# Side-chain replacements in a minibinder against a fungal AIG2-like protein

The target was a gamma-glutamylcyclotransferase AIG2-like domain-containing protein from Dothideomycetes, or possibly one domain of it.

Target sequence: MASYALSIAVFGDGEDPNHRSHWGFLTFMPGSSVGNLLQVQLLSLRGLVYQYEYLTGQPLDSQSCEGRVLLGYIDTSKYHQVVKIISEEPAPRNNRDRCQDWILECVIGLEAEELLPPGTSDWIQDIIGKPSKDVATAVGARWTPNRR

Starting binder: RFLGYELDKDSDFPLADKNGNPIENPPSYTFYFEDKDGNLHRLRIPAPEELSEEDIEKIKSSPDPSDAQVVLSEIEKRFEDNGVQIKPSSLAQ

Here is the predicted structure of the unmutated complex.
Amino acid sequence: MASYALSIAVFGDGEDPNHRSHWGFLTFMPGSSVGNLLQVQLLSLRGLVYQYEYLTGQPLDSQSCEGRVLLGYIDTSKYHQVVKIISEEPAPRNNRDRCQDWILECVIGLEAEELLPPGTSDWIQDIIGKPSKDVATAVGARWTPNRR
Amino acid sequence: RFLGYELDKDSDFPLADKNGNPIENPPSYTFYFEDKDGNLHRLRIPAPEELSEEDIEKIKSSPDPSDAQVVLSEIEKRFEDNGVQIKPSSLAQ
Repeated sequence: MASYALSIAVFGDGEDPNHRSHWGFLTFMPGSSVGNLLQVQLLSLRGLVYQYEYLTGQPLDSQSCEGRVLLGYIDTSKYHQVVKIISEEPAPRNNRDRCQDWILECVIGLEAEELLPPGTSDWIQDIIGKPSKDVATAVGARWTPNRR
Repeated sequence: RFLGYELDKDSDFPLADKNGNPIENPPSYTFYFEDKDGNLHRLRIPAPEELSEEDIEKIKSSPDPSDAQVVLSEIEKRFEDNGVQIKPSSLAQ
């Protein structure tokens, strides 16, 4: 039956250790040219305050996106549950956590509800902070690079 | 709970109609909700034309922010089913 692909979109190469890549969830029906972007955006550097946003109509191959990491497939009947878990994860505001940390917490929540395979959060944790080229190497076949 | 929305009538989002003709300055809506913990959620949808009163009311009356997100995605799918296209190269920075 129809399923959404759930991926992490990686924005920016992350080569500067002071400017890690931005991550956001990208959900899309396979074959579509667009998807939904579920992410936290930095509102204030003072306190590292983020705000959750849900953006429809997002192109899968935007120029700033280096690529994406496939997490799994979500049956359409469970999409609302996935959105609820992701959007209810508190956006960072503790002067420490950033978007990638928020992504990990969401993955942990999804895994706990058996919406992602066991072990997903473990390997996501292992790639936090890496430049996009190292992410691609670490996740192998899960990586879809953006066309140049 | 719904807090309000903004309409950008002059967005530069790269939409095309079913015939491949560019849609000039498609409207883009941003809907604001507050969750049960007081956190602001920002939900955005680019559209080929201004949303109907029915669509806006459906979004505004959503019981919580996650319902509103699903409603937005259903509206976007309807645009896609009617042939609205994204031109990926137009979003290049």

All structures and binding outcomes here were predicted by computer, and none was measured.

## 1. Asp67Pro

My read on Asp67Pro was a large predicted loss in affinity relative to the starting design. Asp67, in the binder's second helix, had hydrogen-bonded to target His80, and the mutant could not be placed reliably on the target. Proline lacks the amide hydrogen that helices use for bonding, so it may have distorted this one.

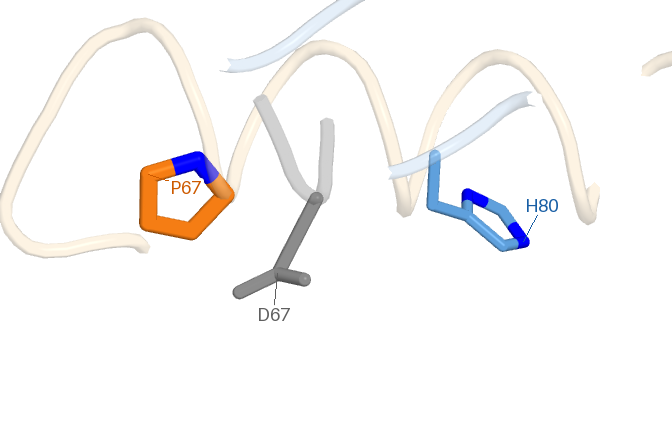
Asp67Pro beside target His80, with the old side chain in gray, the new one in orange and target residues in blue. The close-ups each come from a single predicted structure, whose polar contacts are dashed; the discussion ignores those that don't recur across predictions.

## 2. Asn39Pro and Arg42Lys

Predicted binding by the Asn39Pro/Arg42Lys mutant resembled that of the starting design, which was retained. Position 39, in the binder's third strand, only grazed the target with either residue. Like arginine, Lys42 formed a salt bridge with target Glu53 and paired its backbone with Tyr52 and Tyr54; it also rested against Gln51. Either long, positive side chain seemed to suit this site.

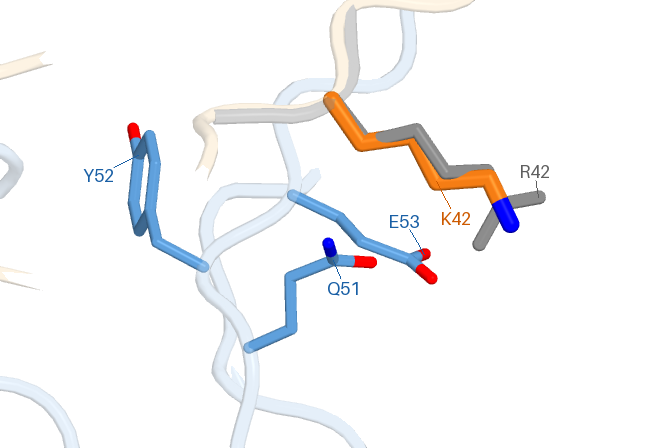
Arg42Lys with target Gln51, Tyr52 and Glu53.

## 3. Gln69Ala and Pro88Ser

Once Gln69Ala and Pro88Ser were introduced, the predicted interaction weakened sharply. Gln69, in the second helix, had hydrogen-bonded to target Tyr52 and packed against Tyr52, Tyr54 and Val83, while the loop residue Pro88 merely brushed target Asp61. No dependable complex emerged. Shortening Gln69 was the likelier cause, though the pair was not separated.

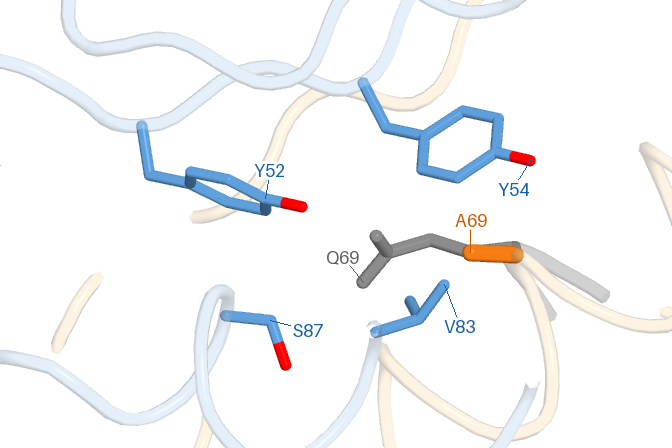
Gln69Ala with target Tyr52, Tyr54, Val83 and Ser87.

## 4. Leu43Asn

With Leu43Asn in place, the target was predicted to be engaged worse than by the starting design. Leu43 made only glancing contact with target Tyr54, yet the mutant's placement became uncertain. Perhaps leucine supported the third strand from within the binder, a job poorly suited to polar asparagine.

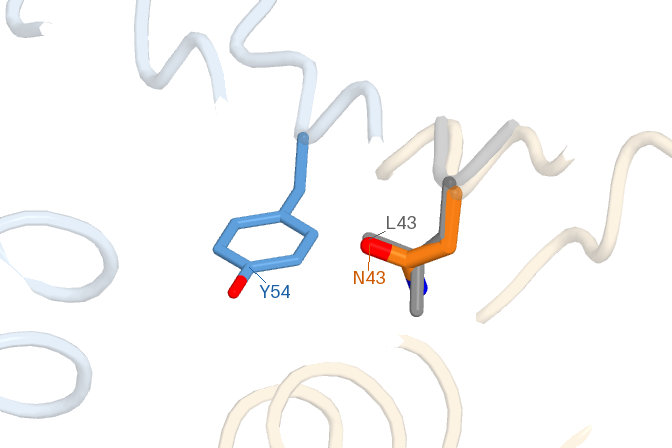
Leu43Asn near target Tyr54.

## 5. Glu80Pro

I read Glu80Pro as a probable loss in predicted affinity. Glu80, in the second helix, had lightly touched target Val34, whereas proline kept no consistent contact. Binder Arg42 gained packing against target Gln51, but a proline disturbing the helix may have mattered more.

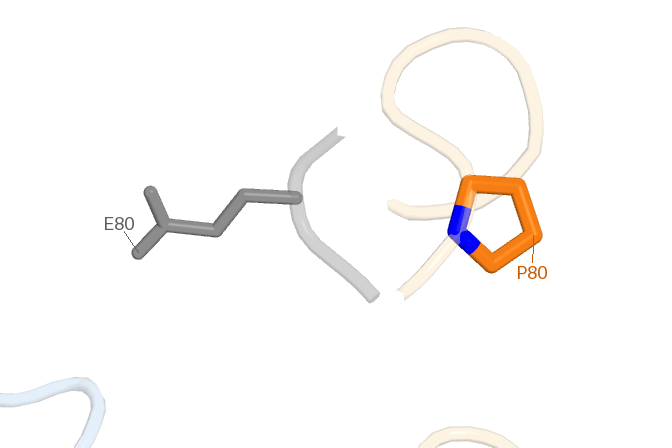
Glu80Pro, with the old binder laid onto the new pose and no target residue close enough to draw.

## 6. Asp67Glu

Modelled binding by the Asp67Glu mutant trailed that of the starting design. Aspartate had hydrogen-bonded to target His80, while glutamate left the binding arrangement unresolved. The charge was unchanged, so the extra length may have been hard to accommodate.

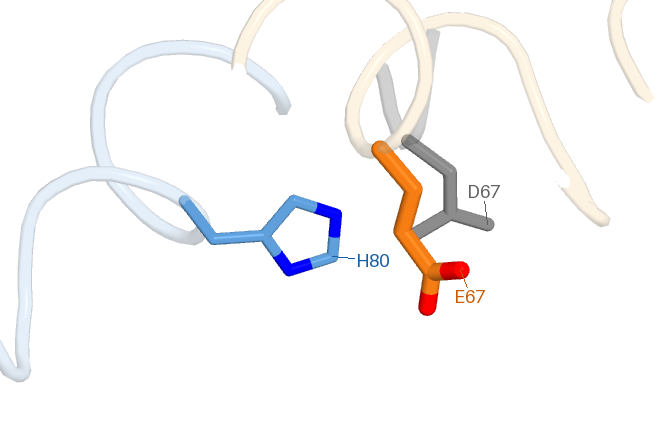
Asp67Glu beside target His80.

## 7. Gln69His

Once Gln69His was introduced, the computed interaction became much weaker, and no trustworthy complex was found. Histidine can form hydrogen bonds, but its rigid ring probably could not copy the way flexible glutamine bonded to target Tyr52 while lying against Tyr54 and Val83.

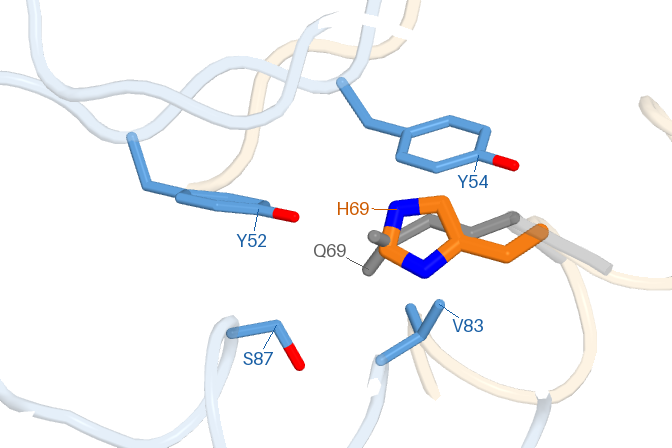
Gln69His with target Tyr52, Tyr54, Val83 and Ser87.

## 8. Ser66Ala

With Ser66Ala in place, predicted engagement of the target improved, and this mutant became the best design so far. Ser66, in the second helix, had hydrogen-bonded to target His80 and packed against Lys84. Alanine gave up the bond and packed against both. A small, nonpolar, helix-favoring residue apparently fitted this stretch of target helix better than a hydroxyl did.

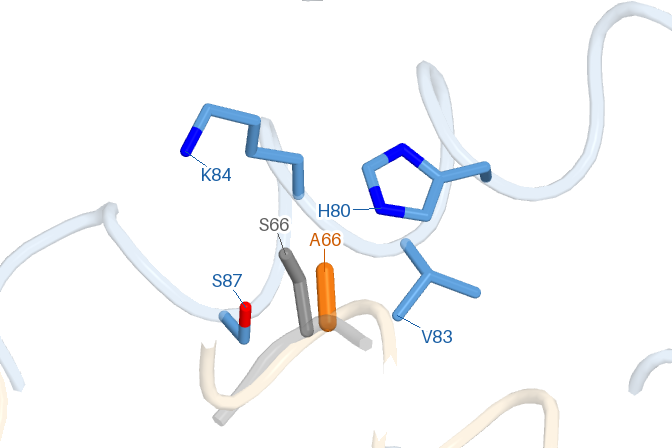
Ser66Ala with target His80, Val83, Lys84 and Ser87.

## 9. Ser73Gln

My read on Ser73Gln was a steep drop in predicted affinity from the best design so far. Ser73, in the second helix, had hydrogen-bonded to target Asn36 and Tyr54. Glutamine instead bonded to target Tyr4 and packed against Tyr79. It was probably too long for serine's niche, and its new partners did not compensate.

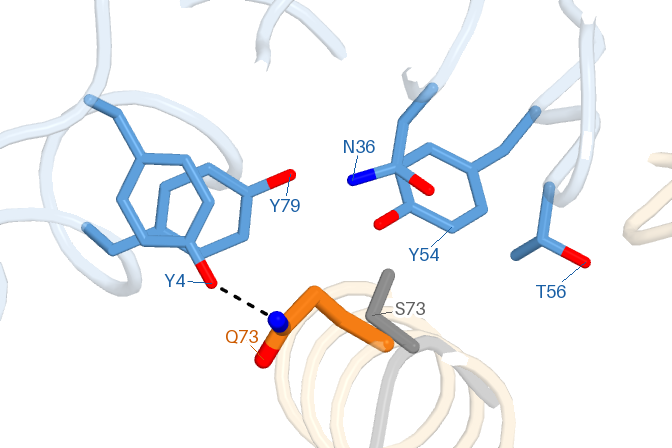
Ser73Gln with target Tyr4, Asn36, Tyr54, Thr56 and Tyr79.

## 10. Arg44Tyr and Gln69Ile

Predicted binding by the Arg44Tyr/Gln69Ile mutant fell far behind that of the best design so far, with no reliable placement on the target. Arg44, in the third strand, had paired its backbone with target Tyr54 and Thr56 and packed against Leu55. Tyrosine may have fitted poorly there, and isoleucine could not supply Gln69's hydrogen bond to target Tyr52. Either replacement could have been responsible.

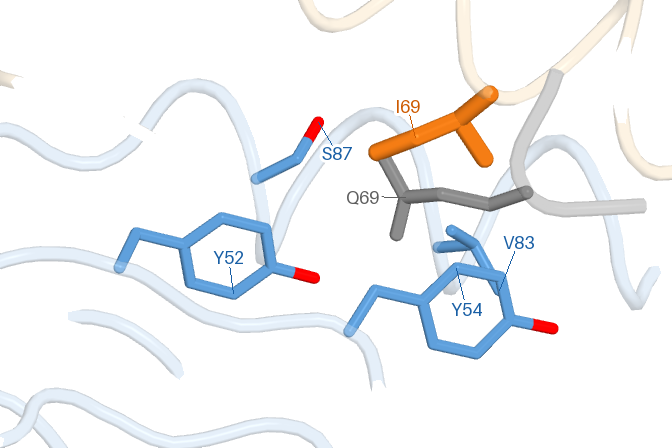
Gln69Ile with target Tyr52, Tyr54, Val83 and Ser87.

## 11. Phe13Arg

Once Phe13Arg was introduced, the predicted interaction stayed about the same, and the replacement was not kept. Phe13, in a binder loop, had packed against target Gly57. Arginine hydrogen-bonded to that glycine's backbone, and binder Arg44 gained packing against target Glu53. Trading a nonpolar contact for a polar one seemed roughly even here.

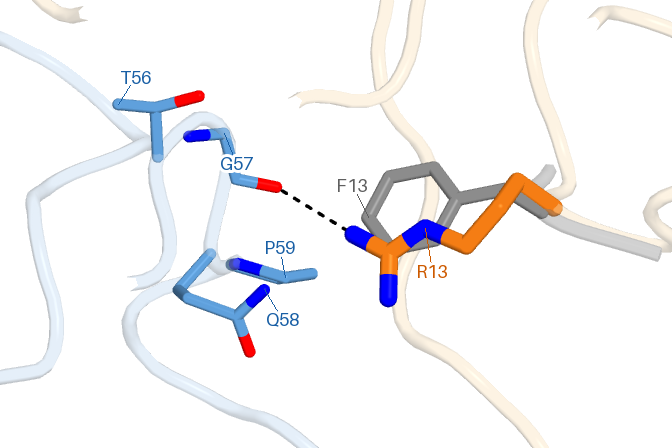
Phe13Arg with target Thr56, Gly57, Gln58 and Pro59.

## 12. Glu80Leu

With Glu80Leu in place, the target was predicted to be engaged far better than by the best design so far, and the replacement was carried forward. In that design Glu80 packed against target Val34, and leucine did likewise. Leucine probably offered valine a hydrophobic partner without burying a charge and, unlike proline, suited the helix. Nearby, binder Glu76 gained a hydrogen bond to target Thr56.

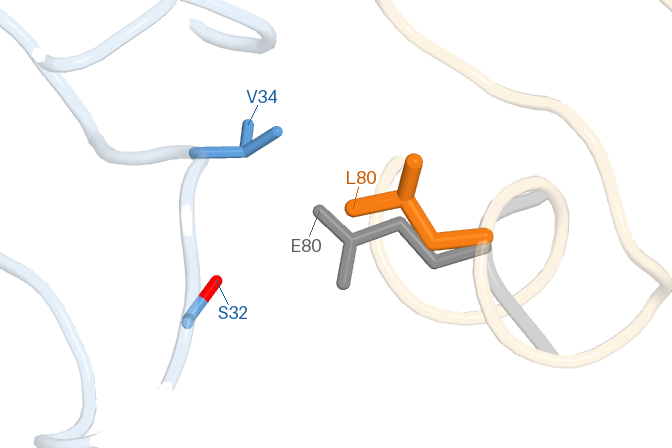
Glu80Leu with target Ser32 and Val34.

## 13. Glu76Asn

I read Glu76Asn as probably making no real difference to predicted affinity, and it was not adopted. Glu76, in the second helix, had hydrogen-bonded to target Thr56 and packed against Thr56 and Gly57. Asparagine kept only the Thr56 packing, suggesting that the hydrogen bond contributed little.

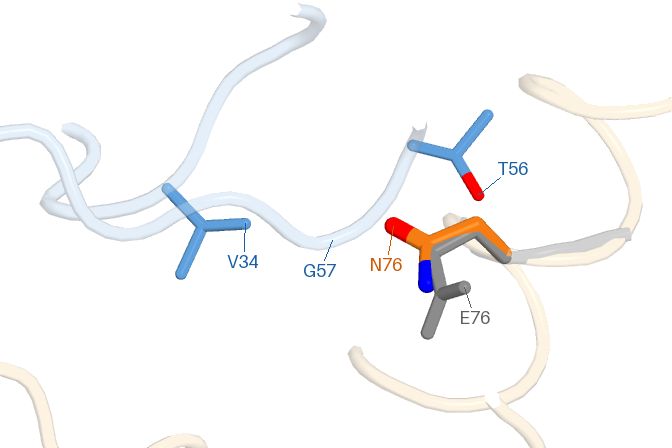
Glu76Asn with target Val34, Thr56 and Gly57.

## 14. Ala66Gln

Computed binding by the Ala66Gln mutant lagged far behind that of the best design so far. Alanine had nestled against target His80 and Lys84, whereas glutamine yielded no credible complex. The two helices probably approached too closely to admit a long side chain.

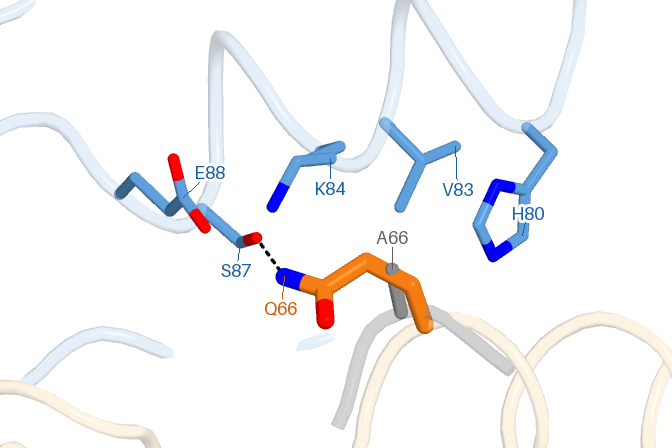
Ala66Gln with target His80, Val83, Lys84, Ser87 and Glu88.

## 15. Ala66Glu and Val70Ser

Once Ala66Glu and Val70Ser were introduced, the predicted interaction weakened greatly, and the binder's position became uncertain. Glutamate put bulk and charge where alanine had fitted. One helical turn away, serine removed the hydrophobic surface that Val70 had laid against target Tyr79 and His80. Both were plausible liabilities, but their shares were unknown.

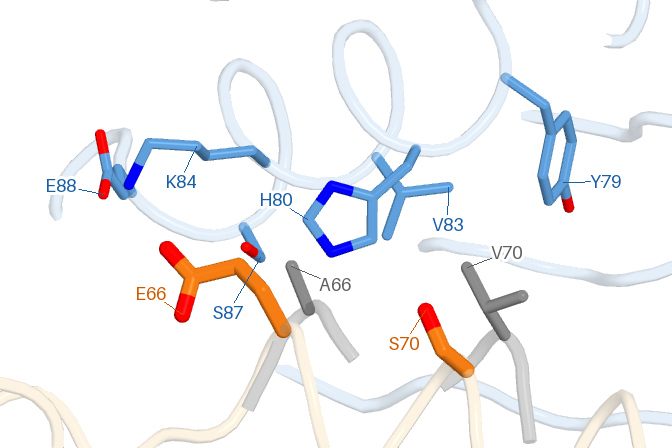
Ala66Glu and Val70Ser with target Tyr79, His80, Val83 and Lys84.

## 16. Asp67Ala and Ile86Val

With Asp67Ala and Ile86Val in place, predicted engagement surpassed that of the best design so far, and both were carried forward. Ala67 only skimmed target His80, so aspartate's hydrogen bond appeared dispensable. In a binder loop, Val86 kept isoleucine's packing against target Val34 and exchanged Gly57 for Pro59.

Elsewhere, binder Leu40 gained a backbone hydrogen bond to target Gln51 and binder Ala66 reached target Val83, while binder Asp64 lost its salt bridge with target Lys84. The smaller side chains may have let the binder settle more snugly, though neither could be credited alone.

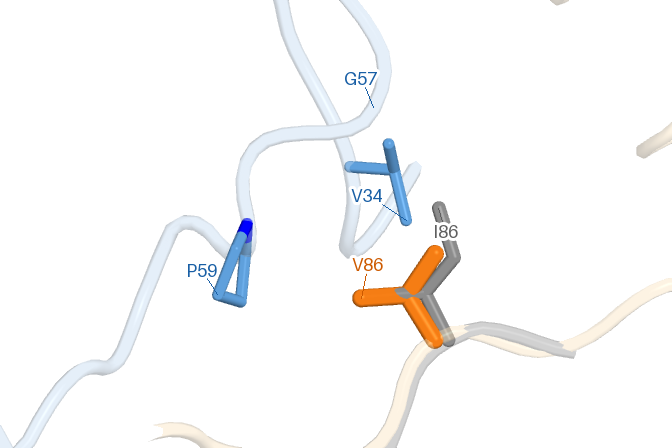
Ile86Val with target Val34, Gly57 and Pro59.

## 17. Ile45Leu

My read on Ile45Leu was a probable loss in predicted affinity against the best design so far. Both residues only grazed target Thr56 from the third strand. Binder Glu76 traded its Thr56 hydrogen bond and Gly57 packing for a bond to the Gly57 backbone, which did not clearly explain the decline. Isoleucine's branching near the backbone may simply have suited the strand better.

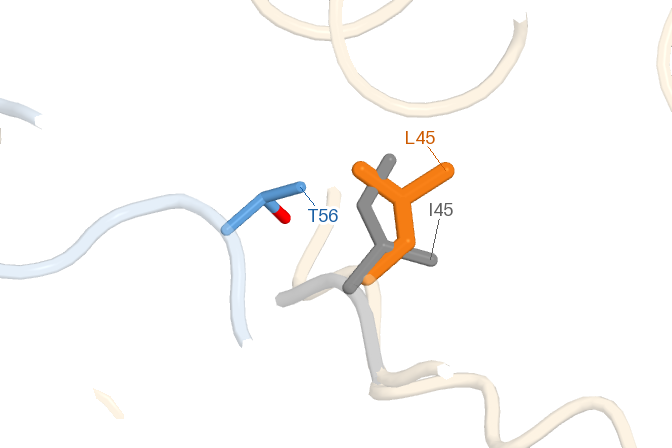
Ile45Leu near target Thr56.

## 18. Ala67Ser and Val86Gln

Predicted binding by the Ala67Ser/Val86Gln mutant fell well short of the best design so far. Ser67 restored a hydrogen bond to target His80, and Gln86 still packed against target Val34 and Pro59. However, binder Leu40 lost its bond to target Gln51, and binder Ala66 and Val70 lost contact with target Val83 and Tyr79, respectively. A polar amide on a hydrophobic patch may have unsettled the fit, though serine could also have contributed.

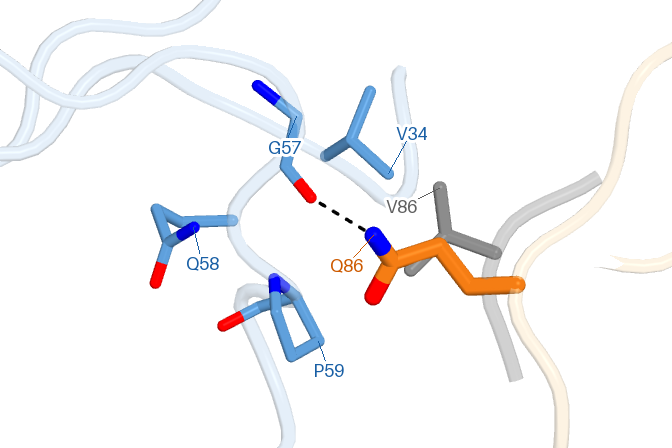
Val86Gln with target Val34, Gly57, Gln58 and Pro59.

## The overall best design

Mutant 16 was best overall, with predicted binding far better than at the start and a confidently modelled interface. It carried Ser66Ala, Asp67Ala, Glu80Leu and Ile86Val.

Final binder: RFLGYELDKDSDFPLADKNGNPIENPPSYTFYFEDKDGNLHRLRIPAPEELSEEDIEKIKSSPDPAAAQVVLSEIEKRFLDNGVQVKPSSLAQ

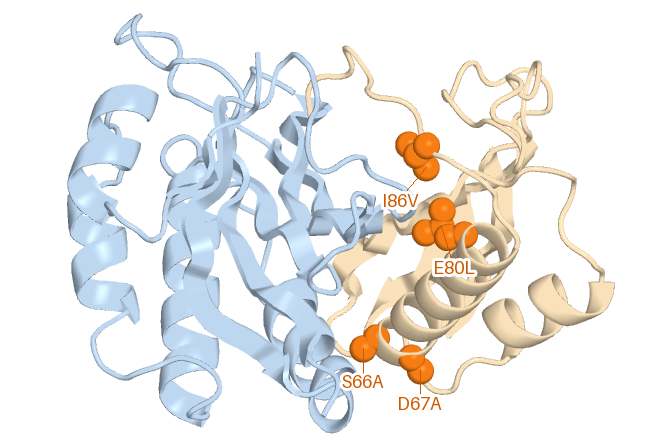
The whole final complex, with the target in pale blue, the binder in pale orange and side chains that differ from the start as orange spheres.

## What this target wants from a binder

The predictions favored a binder strand whose residues 42 and 44 paired with the backbone of target Tyr52, Tyr54 and Thr56. Arginine or lysine at 42 suited target Glu53, and Leu43 and Ile45 were worth keeping despite their slight contacts.

Along the binder's second helix, the predictions favored alanine at 66, facing target His80, Val83 and Lys84, with valine retained at 70 against Tyr79 and His80. Polar side chains belonged where their reach matched a partner: Gln69 for target Tyr52, and Ser73 for target Asn36 and Tyr54. Target Val34 was best met by hydrophobic residues, above all binder Leu80. Binder Val86 joined it there, although its benefit was seen only together with Ala67. Binder positions 13 and 76 tolerated the alternatives tried.

The predictions argued against proline in this helix, long side chains at 66, 67 or 73, replacing Gln69, and adding hydrogen bonds at the expense of close packing.